Designing a minibinder against thiosulfate sulfurtransferase

The target is thiosulfate sulfurtransferase from Actinomycetes: MYPLVTAEWLNQHLGRTDVVILDASISLAPTPVSHSEYIPGAKIMDIDGAFSDLTSGVPHTMISEAECERQLRALGVNDDSIVIIYDNQGIYSAPRGWWMLKSMGLPNVAVLDGGLPTWQAHGLPTWQAHGFPTEAHPSAPAEPGTVTTRFQPDYFVTAQHVLSLLDDAPTAVIDARSHERFLGLAPEPRKGLRPGHMPGAINIPFTTVQNNNLMLPPQQLREVFSEALGNKQRIITSCGSGVTACVITLAATLAGYEELAVYDGSWSEWGRPGDLPVTA

The starting minibinder is: MAAERVLSGLDYYFDIMSALSRMGDEEIRERQREALEKLRDLSEAEEKEKFSREDLESIREELEFLEREAEGNPQLAEALRRHRERAEELLRR

Modelled complex:
Amino acid sequence: MYPLVTAEWLNQHLGRTDVVILDASISLAPTPVSHSEYIPGAKIMDIDGAFSDLTSGVPHTMISEAECERQLRALGVNDDSIVIIYDNQGIYSAPRGWWMLKSMGLPNVAVLDGGLPTWQAHGLPTWQAHGFPTEAHPSAPAEPGTVTTRFQPDYFVTAQHVLSLLDDAPTAVIDARSHERFLGLAPEPRKGLRPGHMPGAINIPFTTVQNNNLMLPPQQLREVFSEALGNKQRIITSCGSGVTACVITLAATLAGYEELAVYDGSWSEWGRPGDLPVTA
Amino acid sequence: MAAERVLSGLDYYFDIMSALSRMGDEEIRERQREALEKLRDLSEAEEKEKFSREDLESIREELEFLEREAEGNPQLAEALRRHRERAEELLRR
């Protein structure tokens, strides 16, 4: 399935039983979920909780195939479901949900282009204030789903695998963090991490592949990656904790790259005191 | 679990606000660093009684600063406005 859908498409398909809408928002407030508007029928995909391995000691690491299957069934997902994932910041955490489900072999998964902000403003002339409909509360499925999952381990890489590829000519390691964090000029939100980046990594801050909540058009994305990567064709994405790396992975998919993997541990693992190399 | 949820949100702010720093102005960068640390403090708070009224007023002012620095990014400005409104709500108590 093409990895993006428009707000128009989704609005036209509300109420279909084979369309499952997942809200993958990460709370930016001190409470777990503080927003009061949901796309009709949306169910919570808890990126920080149920969809993270909380026992690993590294944030946002992949859960087991069996656990992911249980969680998706609890959300009403079937083998034939069209799964649309959005978040409330535009396109921030929804691509993480997309990549997880793709790695589990789900064939019909896409991100809502522009996320909730675009949905809330969409379909109106510039002089009108109302977008597509919203609901005050998330939904629950009438019954559990029946999806089967098959984990594809090549969608993710370990720190040791990344280490072995730092000097690999066809491989680009892309850091999605801000330029200031990449250079070690801004603090890390997690205390104790070393400032800087992986040697040889290329910085593409996740905000640079978007405009007004929308992903850049594929032609523009191809230009961004071609300029940054030259002839490199294998992409490993990293960030602070494995979330915004997936925004870059989505952008690379739209640009036509096929050899993609996410470094789940990202800076929250690599930046720990230890023997992994760091430069500024 | 609650600590990790807070840290997840802070990754977003640290990426966005660091990217908005004005080039070549060390005073503004230092002000942004301090403001981000206050946002982290507010985001980690579970109860308002952990902050004095004076602390909340300082946090609110720094959030106003961050909000102005984000004026070229409406999505970020909106998120920062929500945090400022939380601080203001706590001040009304």
């Amino acid at each position: 399935m093409y990895p993006l859908v428009t707000a128009e498409w989704l609005n036209q398909h509300l109420g279909r039983t084979d369309v499952v809408i997942l809200d993958a928002s990460i709370s930016l407030a001190p409470t777990p979920v503080s927003h009061s508007e949901y796309i009709p029928g949306a169910k919570i995909m808890d990126i920080d909780g149920a969809f993270s391995d909380l026992t690993s000691g590294v944030p946002h690491t992949m859960i087991s195939e069996a656990e992911c299957e249980r969680q998706l069934r609890a959300l009403g997902v079937n083998d034939d479901s069209i799964v649309i994932i959005y978040d409330n910041q535009g396109i921030y955490s929804a691509p993480r949900g997309w990549w997880m489900l793709k790695s589990m072999g789900l064939p019909n998964v896409a991100v809502l282009d522009g996320g909730l902000p675009t949905w809330q403003a969409h379909g109106l002339p510039t002089w009108q204030a109302h977008g597509f409909p919203t609901e005050a509360h998330p939904s629950a499925p009438a019954e559990p789903g029946t999806v089967t999952t098959r984990f594809q381990p090549d969608y993710f890489v370990t720190a040791q695998h990344v280490l072995s590829l730092l000097d690999d000519a066809p491989t680009a390691v892309i850091d999605a963090r801000s330029h200031e964090r990449f250079l070690g000029l801004a603090p890390e939100p997690r205390k104790g991490l070393r400032p800087g980046h992986m040697p040889g990594a290329i910085n593409i801050p996740f905000t640079t592949v978007q405009n007004n909540n929308l992903m850049l058009p594929p032609q523009q994305l191809r230009e961004v990656f071609s300029e940054a990567l030259g002839n490199k064709q294998r992409i490993i994405t990293s960030c602070g904790s494995g979330v915004t790396a997936c925004v870059i992975t989505l952008a690379a998919t739209l640009a036509g790259y096929e050899e993609l993997a996410v470094y789940d541990g990202s800076w929250s693992e690599w930046g720990r005191p230890g023997d992994l190399p760091v430069t500024a | 679990m609650a600590a990790e949820r807070v840290l997840s949100g802070l990754d977003y702010y640290f990426d966005i606000m660091s990217a908005l720093s004005r080039m070549g102005d060390e005073e503004i960068r230092e002000r942004q660093r301090e403001a981000l640390e206050k946002l982290r403090d507010l985001s980690e708070a579970e109860e308002k009684e952990k902050f004095s009224r004076e602390d909340l007023e300082s946090i609110r002012e720094e959030l106003e600063f961050l909000e102005r620095e984000a004026e070229g990014n409406p999505q970020l400005a909106e998120a920062l406005r929500r945090h400022r409104e939380r601080a203001e709500e706590l001040l009304r108590r």

Every structure and every effect on binding described here is computed, not measured.

How do R5E, R33K, L42P and H83Y change binding in round one? Result: they sharply erode predicted binding, and the start remains the reference, the design to beat. No reliable pose emerges, so we can only infer why. Glu5 replaces an arginine that forms a salt bridge with the target's Asp46, which would set acid against acid, and proline at 42 may disrupt the binder's second helix.

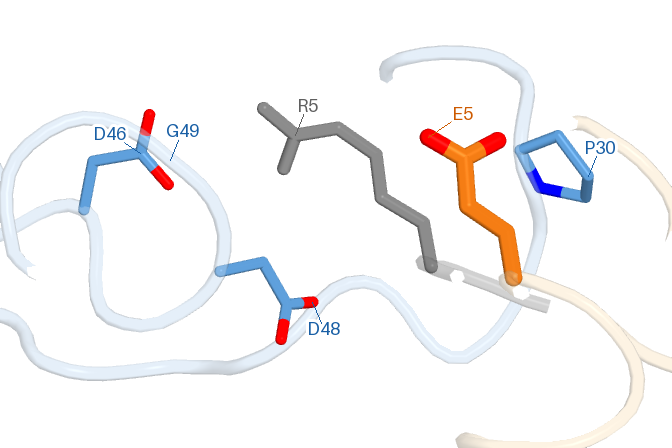
R5E near the target's Pro30, Asp46, Asp48 and Gly49, with the old side chain gray, the new one orange and target residues blue. Throughout, dashed lines are the polar contacts of just the one model drawn; the text counts only contacts that most of the models share.

Is binding impaired by R40K in round two? Result: yes, it is predicted to weaken, so the reference stands. The binder's Arg40 rests against the target's Lys191 despite their like charges, and the variant has no dependable pose. Lysine keeps the charge, so arginine's broader tip may matter, but the contacts do not settle it.

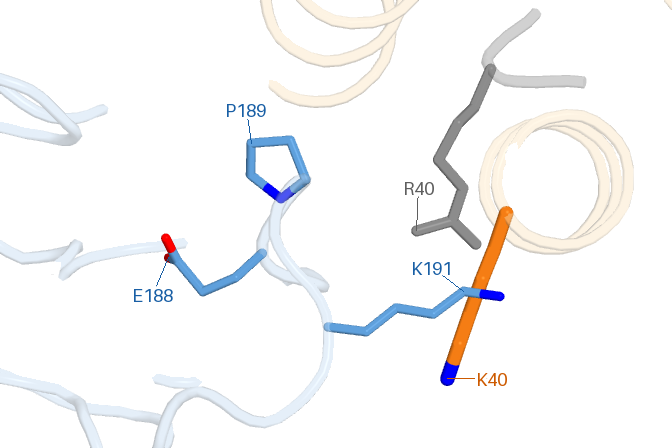
R40K, laid onto the earlier pose, beside the target's Glu188, Pro189 and Lys191.

How do S8E, R40E and L42Y look for binding in round three? Result: poor; modelled binding deteriorates and the set is dropped. The binder's Ser8 hydrogen-bonds to the target's Asp48 and His60, where a larger, acidic glutamate probably fits badly. Glu40 could in principle pair with the target's Lys191, but the pose is too uncertain to tell.

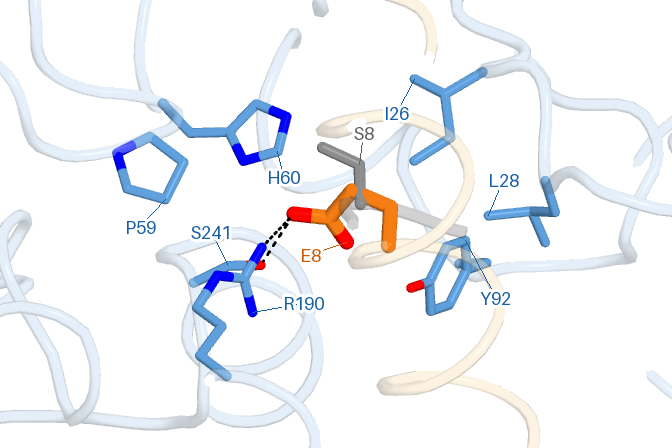
S8E among the target's Ile26, Leu28, Pro59, His60, Tyr92, Arg190 and Ser241.

What do Y13F, F14N and A45S do in round four? Result: they lower predicted binding, leaving the reference in place and the pose unresolved. In the reference, Phe14 on the binder's first helix lies against the target's Pro187, Glu188 and Pro189. Small, polar asparagine would cover those proline rings less well, making it a suspect, though it is not tested alone.

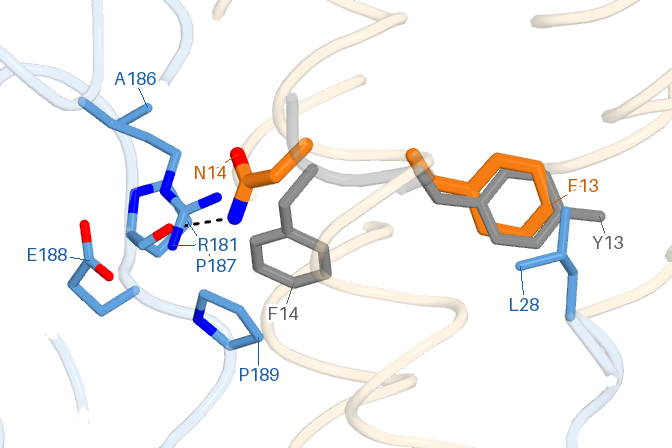
F14N and Y13F with the target's Leu28, Arg181 and Ala186 to Pro189.

Do A19E, R22E, Q75R and L76V impair binding in round five? Result: no, predicted binding is enhanced, and all four enter the reference. The binder's Ala19 only grazes the target, whereas the longer Glu19 reaches Thr207 with a hydrogen bond. Arg75 just brushes the target's Thr207 and Gln210, and positions 22 and 76 make no lasting contact. The new bond plausibly helps, but the credit belongs to the set.

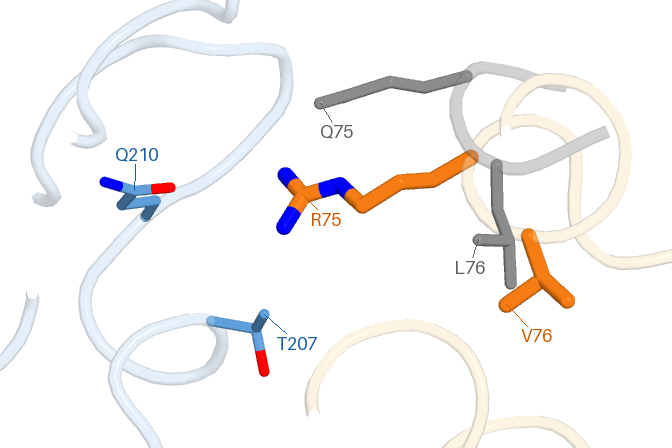
Q75R and L76V near the target's Thr207 and Gln210, with the old binder laid onto the new pose.

How does round six look, with D11E, E19Q and V76I? Result: unfavorable; computed binding declines and the reference is kept. Like the aspartate before it, the binder's Glu11 forms salt bridges with the target's Arg181 and Arg190, and Gln19 still bonds to Thr207. The binder does lose Tyr12's hydrogen bond to the target's Gln89 and Leu36's contact with Pro187, but no clear cause stands out.

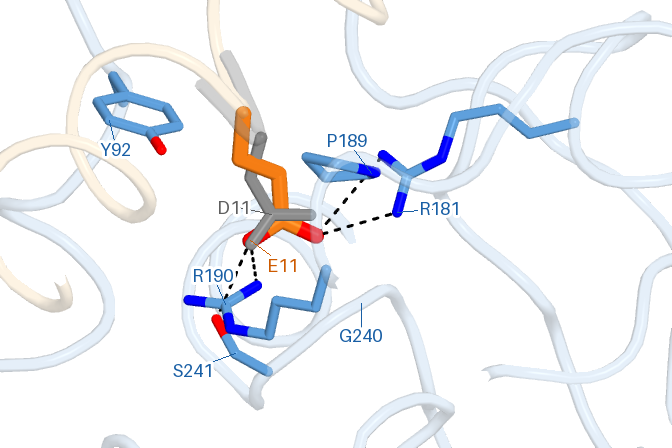
D11E among the target's Tyr92, Arg181, Pro189, Arg190, Gly240 and Ser241.

How does D11E alone change binding in round seven? Result: it boosts predicted binding and joins the reference. Glu11 keeps both salt bridges and the hydrogen bond to the target's Ser241, while its extra carbon probably helps it nestle against Arg181, Pro189 and Gly240. Round six's decline therefore seems to involve E19Q, V76I or both. The binder's Tyr12 loses its bond here too, so that loss appears tolerable.

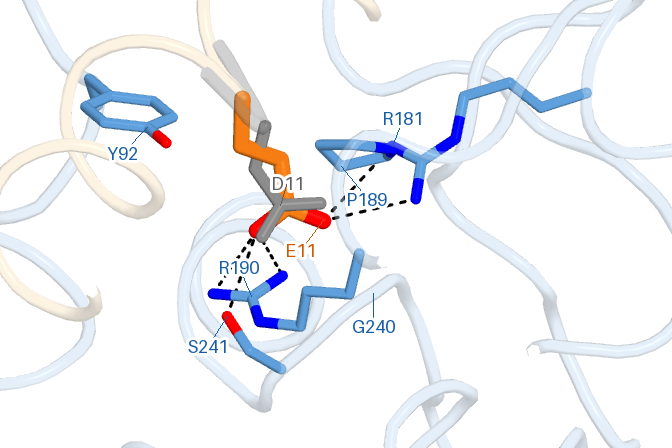
D11E on its own, with the target's Tyr92, Arg181, Pro189, Arg190, Gly240 and Ser241.

Is binding impaired by E11D, S18V and R82A in round eight? Result: not at all; it is predicted to strengthen, and this becomes the reference. The restored Asp11 retains both salt bridges and adds a backbone hydrogen bond with the target's Arg181. Val18 leans on the target's Glu180, which serine hardly reaches, and Ala82 meets Pro30 where arginine bonded to the backbone of Asn88. Given round seven, the gain may come from these two companions rather than the reversal.

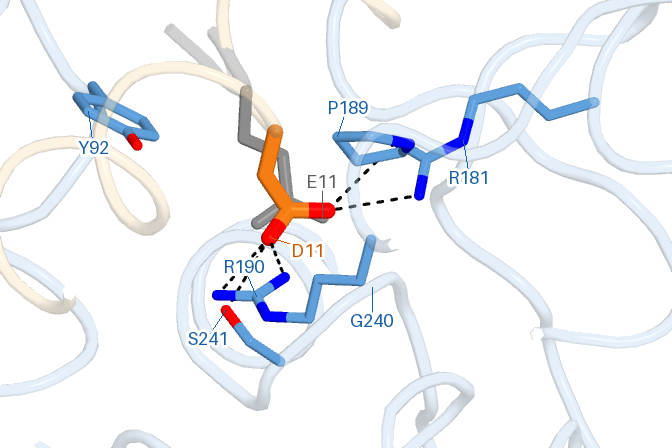
E11D with the target's Tyr92, Arg181, Pro189, Arg190, Gly240 and Ser241.

How do I16F, E19L, R33K and E44R look in round nine? Result: very poor; predicted binding falls steeply, no trustworthy pose remains, and none is kept. In the reference, the binder's Arg33 pairs with the target's Glu180 and lies along Ala186 and Pro187, which the shorter lysine may do less well. E44R also turns a salt-bridge partner of the target's Lys191 into a like charge.

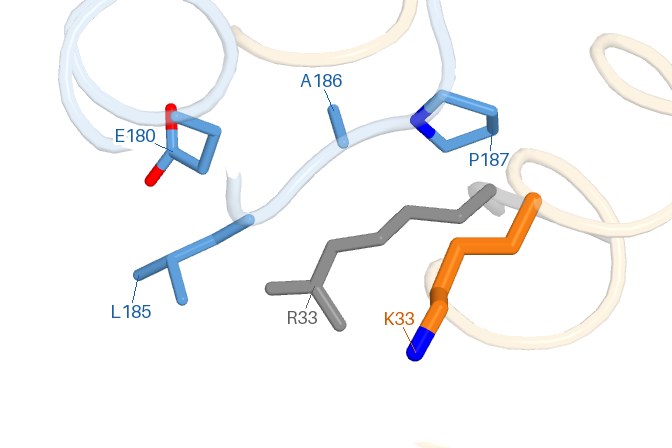
R33K beside the target's Glu180, Leu185, Ala186 and Pro187.

What happens with D11S, Y12D and A82G in round ten? Result: modelled binding erodes badly, and the reference holds. The variant cannot be placed with confidence, but the chemistry suggests why. Ser11 lacks the charge to pair with the target's two arginines, and Asp12 replaces a ring that sits against the target's Leu28, Gln89, Tyr92 and Phe206.

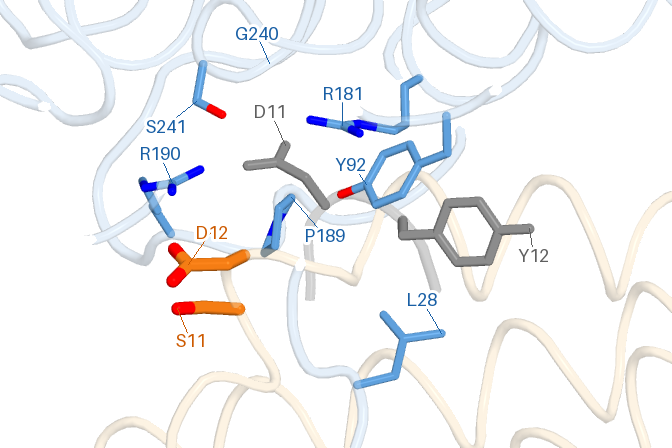
Y12D and D11S, laid onto the earlier pose, with the target's Leu28, Tyr92, Arg181, Pro189, Arg190, Gly240 and Ser241.

Do A2S, Y13I and E30R impair binding in round eleven? Result: far from it; predicted binding improves greatly, and all three are carried forward. Ile13 stays against the target's Leu28 but gives up tyrosine's hydrogen bond to its backbone. The binder's Ser2 and Arg30 make no stable contact, while its Met1 now settles on the target's Ser27, Pro30 and Thr31. A smaller residue at 13 may let that loop sit closer, though the contacts only partly explain so large a gain.

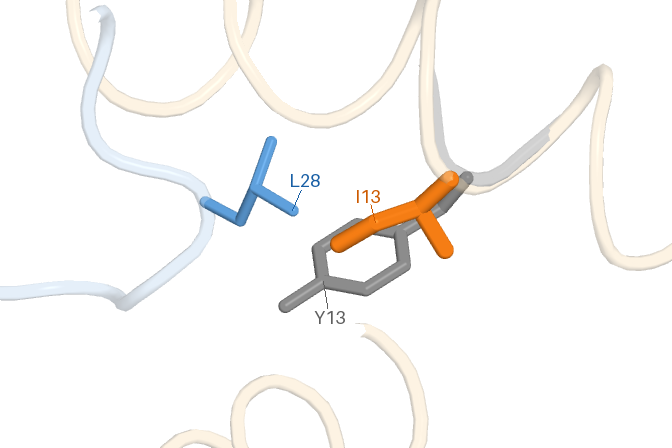
Y13I beside the target's Leu28.

How do M17L, G24R and H83Y look in round twelve? Result: unremarkable, with predicted binding about the same and the reference retained. Binder positions 17 and 24 have no consistent partner before or after. Tyr83 still touches the target's Pro30 but lacks histidine's contact with Ala29 and its hydrogen bond to the Leu28 backbone. Small gains, such as the binder's Ala82 meeting Pro30, may compensate.

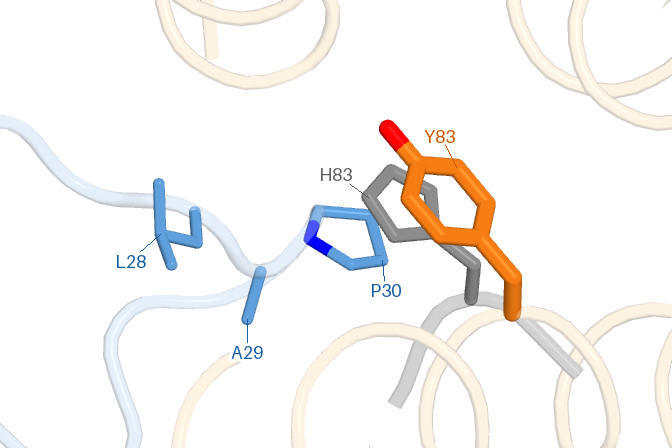
H83Y with the target's Leu28, Ala29 and Pro30.

How does H83Y alone change binding in round thirteen? Result: it leaves computed binding essentially as is, and is not adopted. Tyr83 again keeps only the contact with the target's Pro30, so histidine's hydrogen bond seems dispensable. This also suggests that round one's large drop stems from its other mutations.

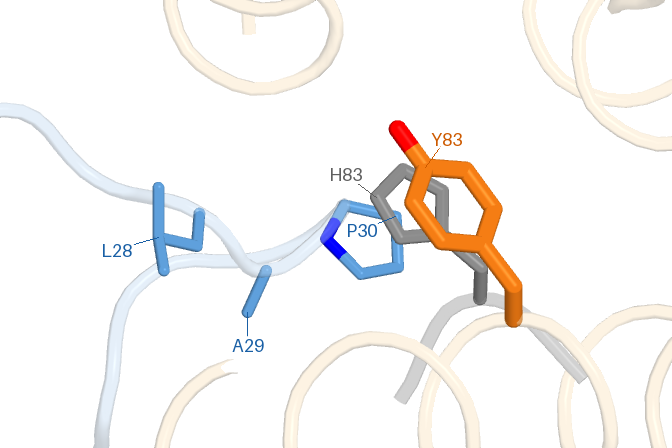
H83Y on its own, beside the target's Leu28, Ala29 and Pro30.

Is binding impaired by V6F, G9E, Y12R and I13L in round fourteen? Result: yes, severely in the prediction, so the reference stays. No convincing pose is found. The binder's Gly9 skims the target's Ile26, Ser27, Leu28 and Tyr92, probably leaving little room for glutamate. Arg12 would also bring a charge to a largely hydrophobic patch, as Asp12 would in round ten.

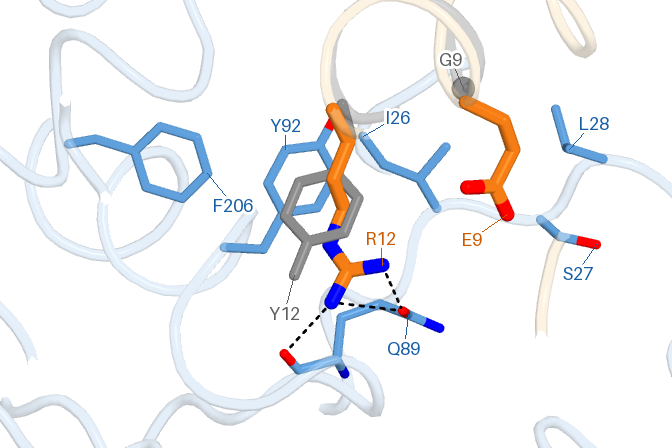
Y12R and G9E among the target's Ile26, Ser27, Leu28, Gln89, Tyr92 and Phe206.

How does Q32T look in round fifteen? Result: neutral; predicted binding hardly moves, and the mutation is left out. Neither glutamine nor threonine at this spot on the binder's second helix steadily touches the target, which likely explains the indifference.

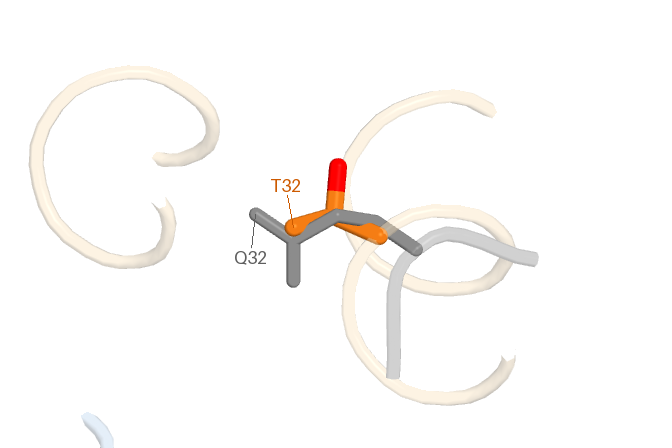
Q32T, with no target residue close enough to draw.

The best design overall comes from round eleven. It has a confidently modelled interface and far better predicted binding than the start, and carries A2S, Y13I, S18V, A19E, R22E, E30R, Q75R, L76V and R82A: MSAERVLSGLDYIFDIMVELSEMGDEEIRRRQREALEKLRDLSEAEEKEKFSREDLESIREELEFLEREAEGNPRVAEALRAHRERAEELLRR

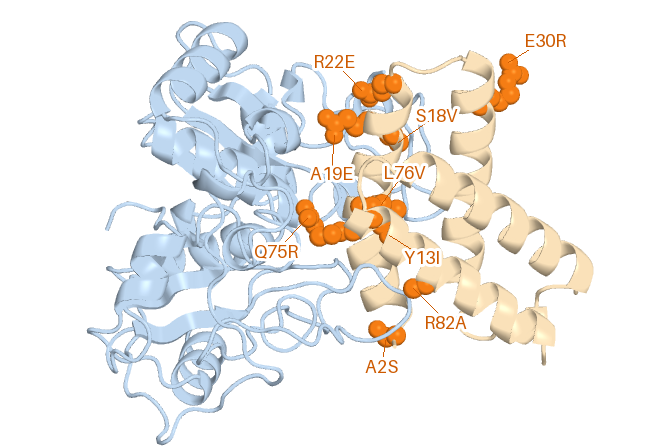
The final complex, with the target pale blue, the binder pale orange and side chains that differ from the start as orange spheres.

So what does this target want? The predictions favor a first helix with an acid at 11, either aspartate or glutamate, for the target's Arg181 and Arg190, backed by Asp15 pairing with Arg181. They favor Arg5 opposite the target's Asp46, a small polar Ser8 for Asp48 and His60, and glycine at 9. Aromatic rings at 12 and 14 cover the target's Tyr92 and Phe206 patch and its Pro187 to Pro189 loop, while Ile13 meets Leu28 and Glu19 reaches Thr207. On the second helix, they favor arginine at 33 for the target's Glu180 and at 40 alongside Pro189 and Lys191. Binder position 83 accepts histidine or tyrosine.

The predictions argue against lysine at binder position 40 and, less directly because the mutations come in groups, against acids at 5, 8 or 9, losing the acid at 11, replacing the rings at 12 or 14 with polar or charged side chains, and putting proline in the second helix.